Designing a minibinder against an Anaerolineales response regulator

The binder covers a largely helical surface of a response regulator transcription factor from an Anaerolineales bacterium, where nonpolar side chains lie beside loops bearing charged residues.

Target sequence, possibly a single domain: MSLPANKILIVFDEPMIAQLYDLILRNQGFETVVADLAAEPDIEWWLNDIDLVVFEKNMYFPKHALTSDHLFSRAKGSISSIVLVNKADDPTPFDSGLQHRGLRKPVAPDRLKAVVQDIFANA

Starting binder, 68 residues: MSNYKDFNYKKLDGMSAEERLLLLSEVNVKYPFSESRKEEAIVLFSDLFKAFGLEDKIESFKKVIENQ

Computed backbone of the complex, before any changes:
């Protein structure tokens, strides 16, 4: 059974990691797109028609002046999110309720799937 | 700027999921993860290798990452 047309945007300042999460989520049956700021530098363009953004705390894209705070502020209120954080870090302020969740790395893929499913079930 | 940020990920266009996984594992040899990313990478690659029936690659892949 395919999921409803709920689309996930994957945004990481490390492209290899973005590709791995893309493969994980696609293998779990989710529809995903990986942001490519070299191809399209406007984050608003990437956020169009997106239901969930998966990103990382403390990201910085120097050529595009995009940070995790900036991305979250643009998504907040209309797009759900999952922020991944380093083990010793705190997901605050990005972990704010059911639609904005924080996960500590390393994230078990089954855990990621469960959180995505929970978000989409309560959309 | 890390060397892995210079890899042309458009090469993935048109590849199957398994082909993408194998290519990304090869890219990691040329463009090693930073120390802080290694544990995360091992978890993600291991899960993907299991999902595609490539469990026999997991231990050798862990050795590659750990020795970088």
């Amino acid at each position: 059974m395919s999921l409803p047309a709920n689309k996930i945007l994957i945004v990481f300042d490390e492209p290899m990691i973005a590709q791995l999460y893309d493969l994980i989520l696609r293998n779990q049956g989710f529809e995903t797109v990986v942001a490519d700021l070299a191809a399209e530098p406007d984050i608003e363009w990437w956020l169009n028609d997106i239901d969930l953004v998966v990103f990382e705390k403390n990201m910085y894209f120097p050529k595009h002046a995009l940070t995790s705070d900036h991305l979250f502020s643009r998504a907040k209120g209309s797009i759900s999110s999952i922020v991944l954080v380093n083990k010793a870090d705190d997901p605050t302020p990005f972990d704010s309720g059911l639609q904005h969740r924080g996960l500590r790395k390393p994230v078990a893929p089954d855990r990621l799937k469960a959180v995505v499913q929970d978000i989409f079930a309560n959309a | 700027m890390s060397n892995y940020k210079d890899f042309n990920y458009k090469k993935l266009d048109g590849m199957s999921a398994e082909e993408r996984l194998l290519l990304l594992s090869e890219v990691n040899v040329k463009y090693p993860f930073s120390e802080s990313r290694k544990e995360e990478a091992i978890v993600l690659f291991s899960d993907l290798f299991k999902a595609f029936g490539l469990e026999d690659k997991i231990e050798s892949f862990k050795k590659v990452i750990e020795n970088q």

All structures and binding outcomes here are computed, and none is measured. Each variant is compared with the parent, the best design up to that point.

1. What does R37S do in the binder's second helix? Prediction: binding is greatly diminished. Arg37 forms salt bridges with the target's Asp13, Glu14 and Glu56 and rests against its Ile17. With serine, no reliable complex emerges, so the new contacts and the cause of the loss remain uncertain. The parent stays.

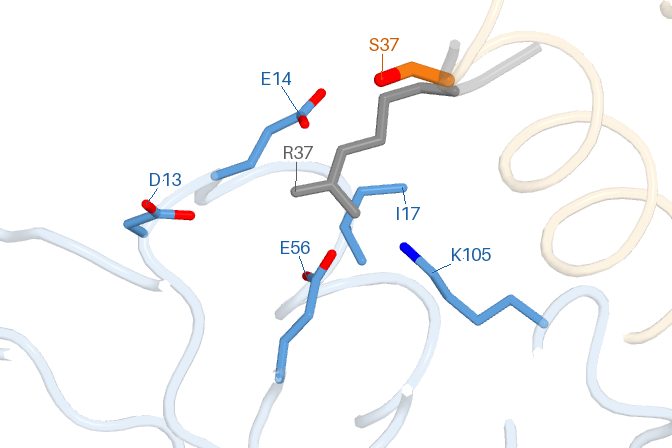
R37S laid onto the parent's pose near target Asp13, Glu14, Ile17, Glu56 and Lys105, with the old side chain gray, the new one orange and target residues blue. Here and below, any dashes link polar atoms that lie close in one sampled model; the description keeps to bonds found in a majority of the models.

2. How does V43L, further along that helix, fare? Prediction: binding is essentially unchanged. Valine and leucine both lie against the target's Pro106, so the extra carbon finds no new partner. Valine is retained.

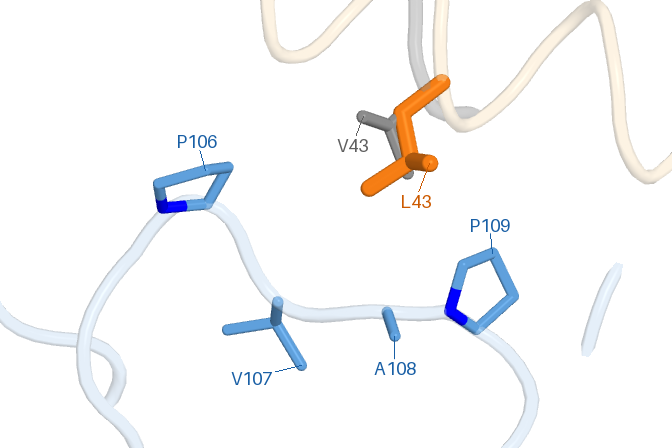
V43L with target Pro106, Val107, Ala108 and Pro109.

3. What about F33L, in the loop before the second helix? Prediction: the modelled interface improves. Phe33 contacts the target's Met16 and Ile17, whereas leucine contacts Glu14 and Met16. Binder Leu44, Leu48 and Phe52 gain contacts with target Ile17, Leu20 and Asn27, respectively, though some others lapse. Removing the ring may let the helix settle more snugly. F33L is carried forward.

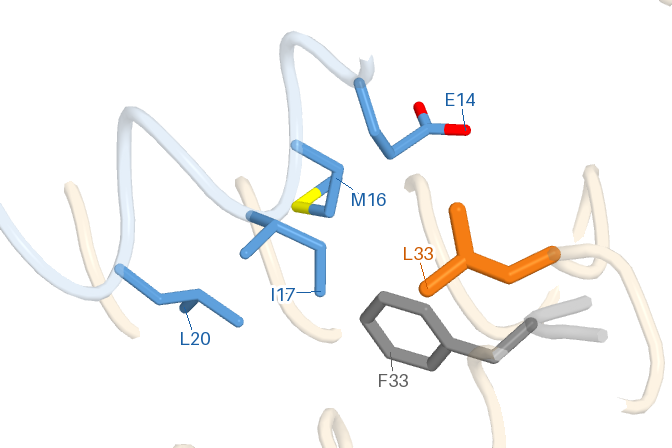
F33L with target Glu14, Met16, Ile17 and Leu20.

4. Does a small polar side chain, V43S, make a difference? Prediction: the variant is neither a better nor a poorer binder. Serine only grazes the target's Pro106, which suggests that valine's closer contact there contributes little. The parent stands.

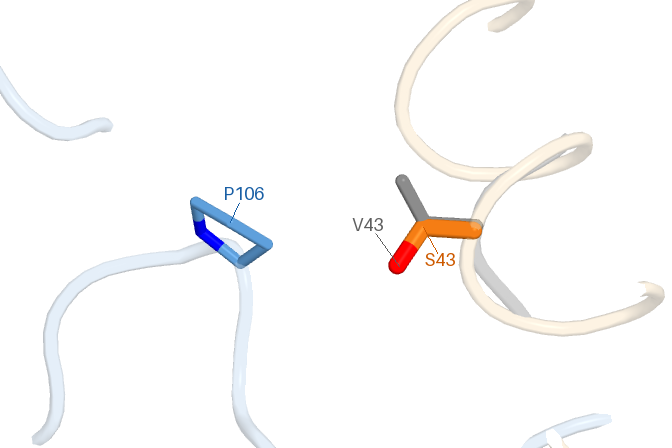
V43S with target Pro106.

5. What follows from N28A in the first helix? Prediction: the substitution boosts binding. Asparagine and alanine both just brush the target's Met16, so the contacts do not explain the gain. Alanine favors helices and may suit this nonpolar neighbor better than an amide does. N28A joins F33L in the parent.

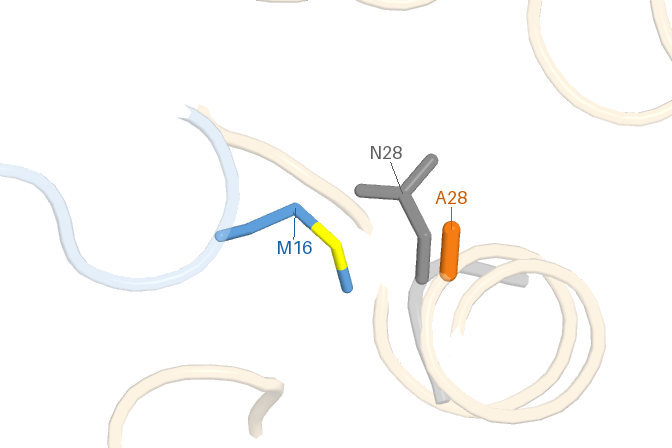
N28A with target Met16.

6. What happens with L48V in the second helix? Prediction: the modelled interface deteriorates sharply. Leu48 spans the target's Leu20, Leu23 and Ile24, while valine keeps only Ile24. Valine is also nonpolar, but it is shorter and branches next to the backbone, probably leaving this hydrophobic patch poorly covered. Leucine stays.

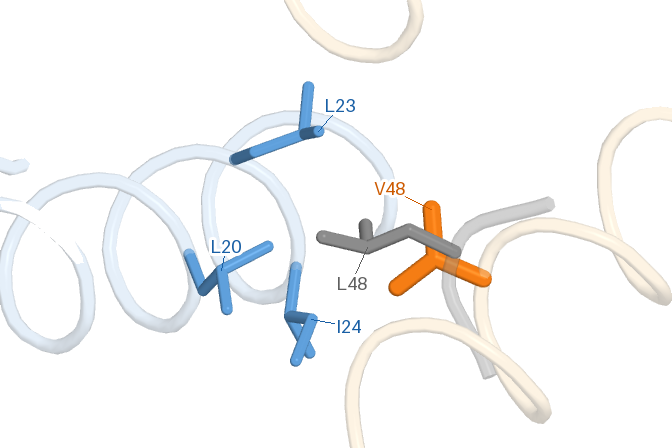
L48V with target Leu20, Leu23 and Ile24.

7. Does L54H, in the third helix, matter? Prediction: binding holds about level. Neither side chain has a lasting contact with the target, and binder Leu21 slips off target Leu23 at no evident cost. The substitution is not kept.

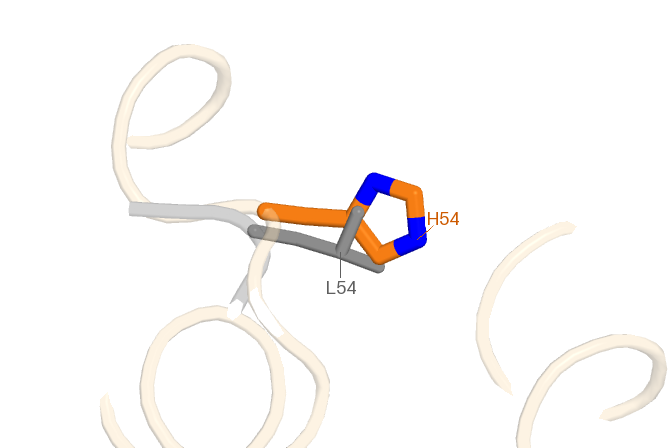
L54H, with no target residue near enough to show.

8. What does the added hydroxyl of F52Y do? Prediction: this variant is a poorer binder. Phe52, in the second helix, sits against the target's Asn27, which tyrosine hardly reaches. Binder Leu44 also trades target Ile17 for Ile24. The hydroxyl may unsettle the helix's fit without earning a hydrogen bond to the target. Phenylalanine remains.

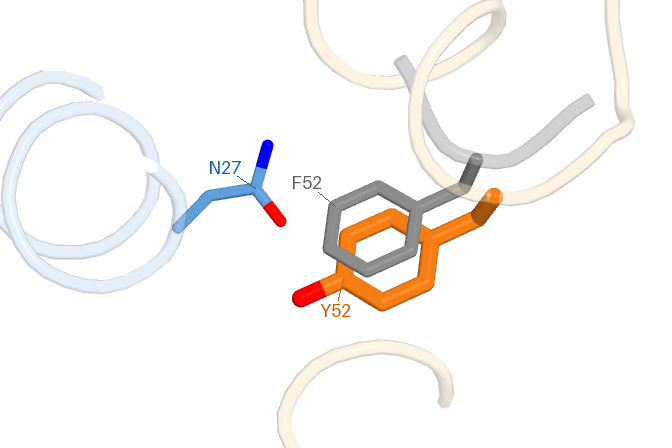
F52Y with target Asn27.

9. How does L24M fare in the first helix? Prediction: it diminishes binding. Methionine keeps leucine's contacts with the target's Met16 and Gln19 and adds Leu23, while binder Arg20 gains a hydrogen bond to target Gln19 and a salt bridge with Asp22. However, binder Leu44 loses target Ile17, and binder Leu48 loses target Leu20. The lost nonpolar packing seems to outweigh the gains, and the parent stays.

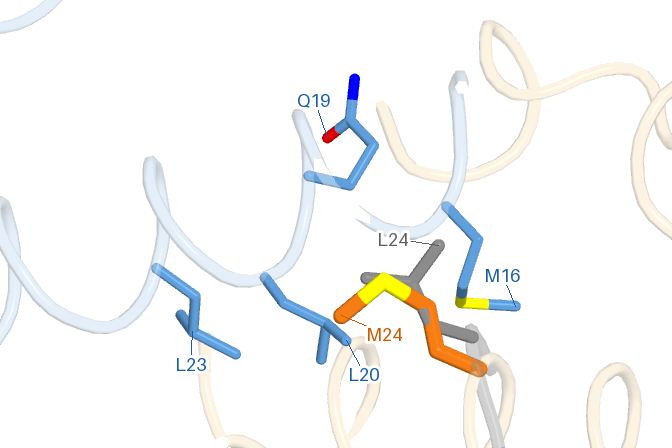
L24M with target Met16, Gln19, Leu20 and Leu23.

10. What does a positive charge near the N-terminus, S2K, bring? Prediction: the modelled interface is about as good as before. Neither serine nor lysine engages the target consistently, so the charge has no steady partner there. Serine is retained.

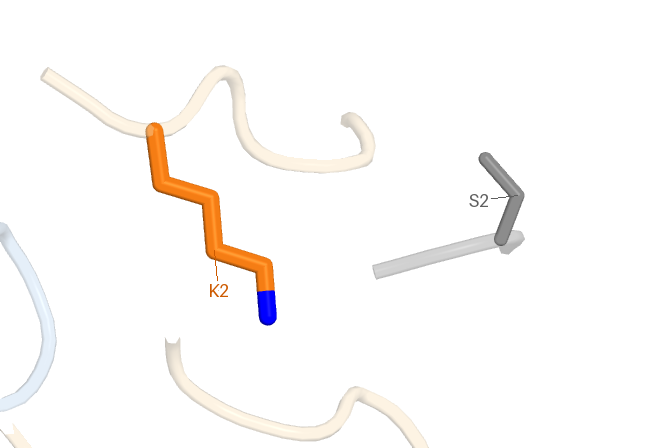
S2K, with the parent laid onto the new pose and no target residue close enough to draw.

11. And K5W, in the same loop? Prediction: binding changes little. Lys5 forms a salt bridge with the target's Glu14, whereas tryptophan lies across Asp13, Glu14 and Pro15. Broad ring contact may offset the lost charge pair, or neither may matter much. Lysine stays.

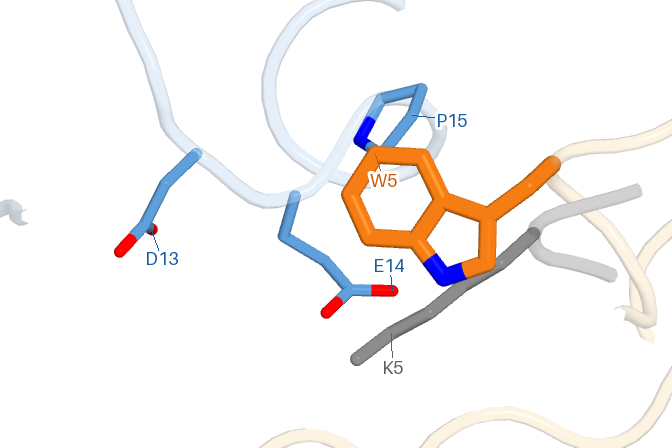
K5W with target Asp13, Glu14 and Pro15.

12. Does L23M in the binder's first helix alter anything? Prediction: the variant binds much like the parent. Unlike the neighboring Leu24, this position has no persistent target contact with either side chain, which probably explains the tolerance. The parent is unchanged.

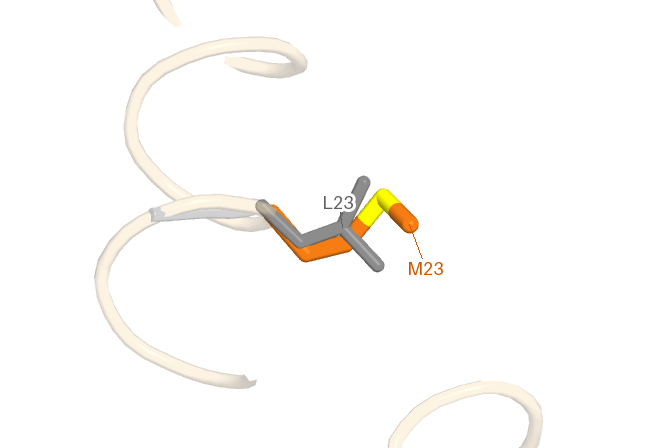
L23M, with no target residue within drawing range.

13. What comes of S34K, in the loop before the second helix? Prediction: there is no appreciable change in binding. Lysine could in principle pair with the target's Glu14, but like serine it merely skims that residue. An added contact between binder Tyr4 and target Pro15 brings no clear benefit, and serine remains.

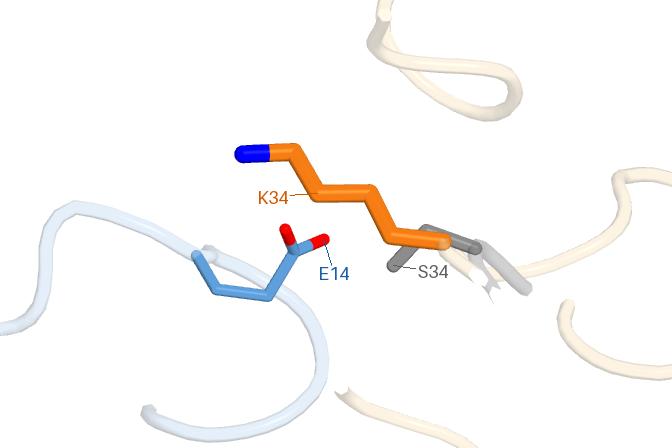
S34K with target Glu14.

14. What is the effect of F45L in the second helix? Prediction: the modelled interface deteriorates. Phe45 reaches the target's Met16 and Leu20, but leucine reaches only Leu20. Despite gains elsewhere, binder Leu44 and Leu48 again lose target Ile17 and Leu20, respectively. The ring appears to fill space that keeps this nonpolar cluster together, and it is retained.

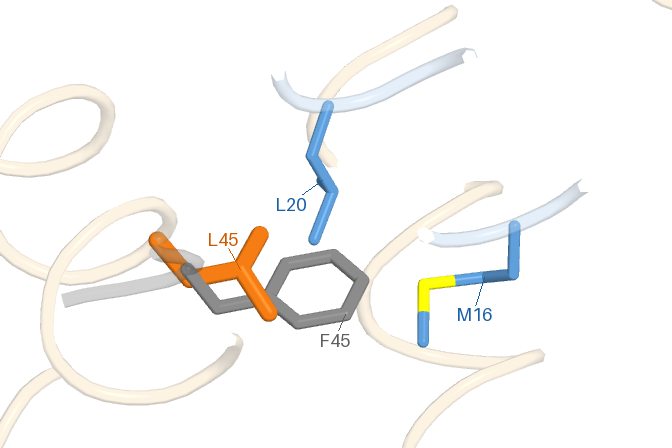
F45L with target Met16 and Leu20.

15. How does R37N compare with the parent? Prediction: binding is roughly the same. Asparagine gives up arginine's salt bridges with the target's Asp13 and Glu56 and its contact with Ile17, keeping only Glu14. It also ends a close, like-charge approach to target Lys105. The salt bridges therefore look dispensable in this parent. Serine was tried before F33L and N28A, so either background or side chain could account for the contrast. Arginine stays.

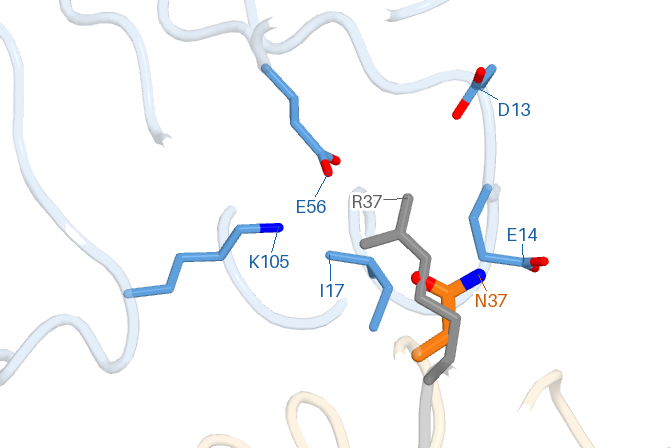
R37N with target Asp13, Glu14, Ile17, Glu56 and Lys105.

16. What does the isomer swap L33I do? Prediction: it leaves binding about where it is. In this parent Leu33 touches the target's Met16, while isoleucine has no lasting target contact. The earlier gain here may thus owe more to removing phenylalanine than to anything leucine touches. Leucine is kept.

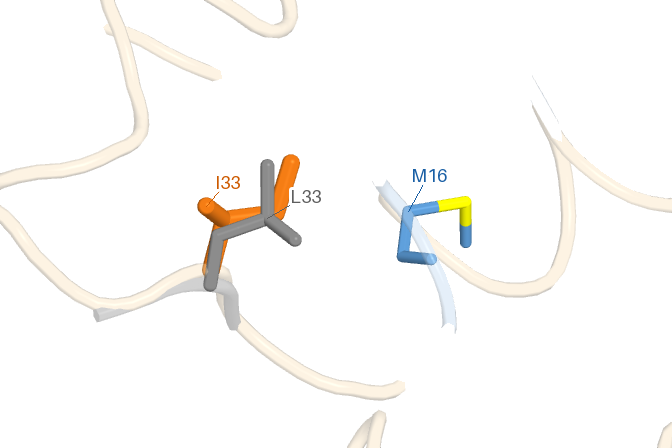
L33I with target Met16.

17. What about a charge in the first helix, L21R? Prediction: the variant is a comparable binder. Leu21 contacts the target's Leu23, but arginine finds no stable partner and the binder sits differently. Binder Tyr4 loses its hydrogen bond to target Glu14, while binder Val27 and Tyr31 gain target Leu20 and Pro15, respectively. These exchanges may balance, and the parent stays.

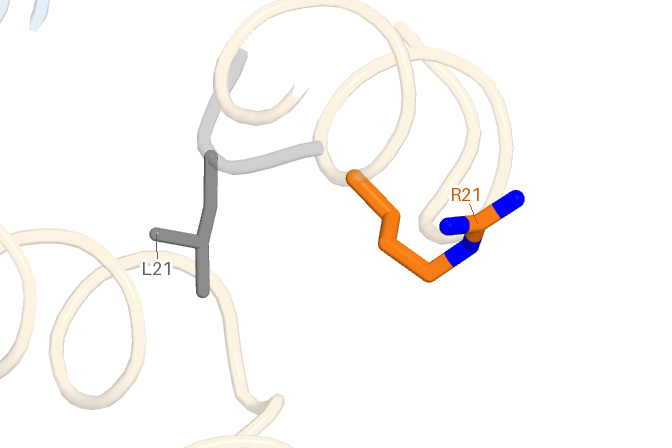
L21R, with the parent laid onto the new pose and no target residue near enough to show.

The best design overall carries F33L+N28A. It is a far better predicted binder than the starting design, and its interface is modelled with confidence.

Final sequence: MSNYKDFNYKKLDGMSAEERLLLLSEVAVKYPLSESRKEEAIVLFSDLFKAFGLEDKIESFKKVIENQ

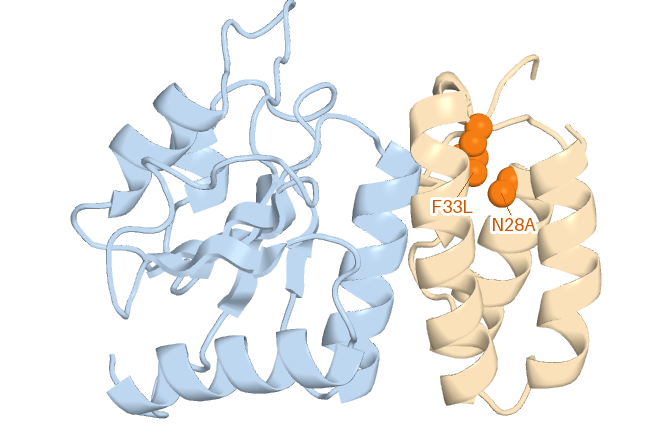
The whole final complex, with the target pale blue, the binder pale orange and the side chains that differ from the start as orange spheres.

What does this target want from a binder? The predictions favor close nonpolar coverage of its Met16, Ile17, Leu20, Leu23 and Ile24. On the binder, that means leucine's reach at 48, an aromatic ring at 45 and leucine rather than methionine at 24, with phenylalanine rather than tyrosine at 52 against target Asn27. Binder Leu44 is never substituted, but its contact with target Ile17 disappears in several poorer variants. Near target Met16, the predictions prefer alanine at binder position 28 and leucine or isoleucine at 33.

At the polar edge, binder position 37 accepts arginine or, in the final background, asparagine, while serine fares very poorly in the starting one. Binder Glu40 pairs with target Lys105 and hydrogen-bonds to Tyr21, though its importance is untested. Binder positions 2, 5, 21, 23, 34, 43 and 54 tolerate the substitutions tried. Above all, the predictions argue against shortening the side chains at 45 and 48, or gaining peripheral contacts at the expense of the nonpolar center.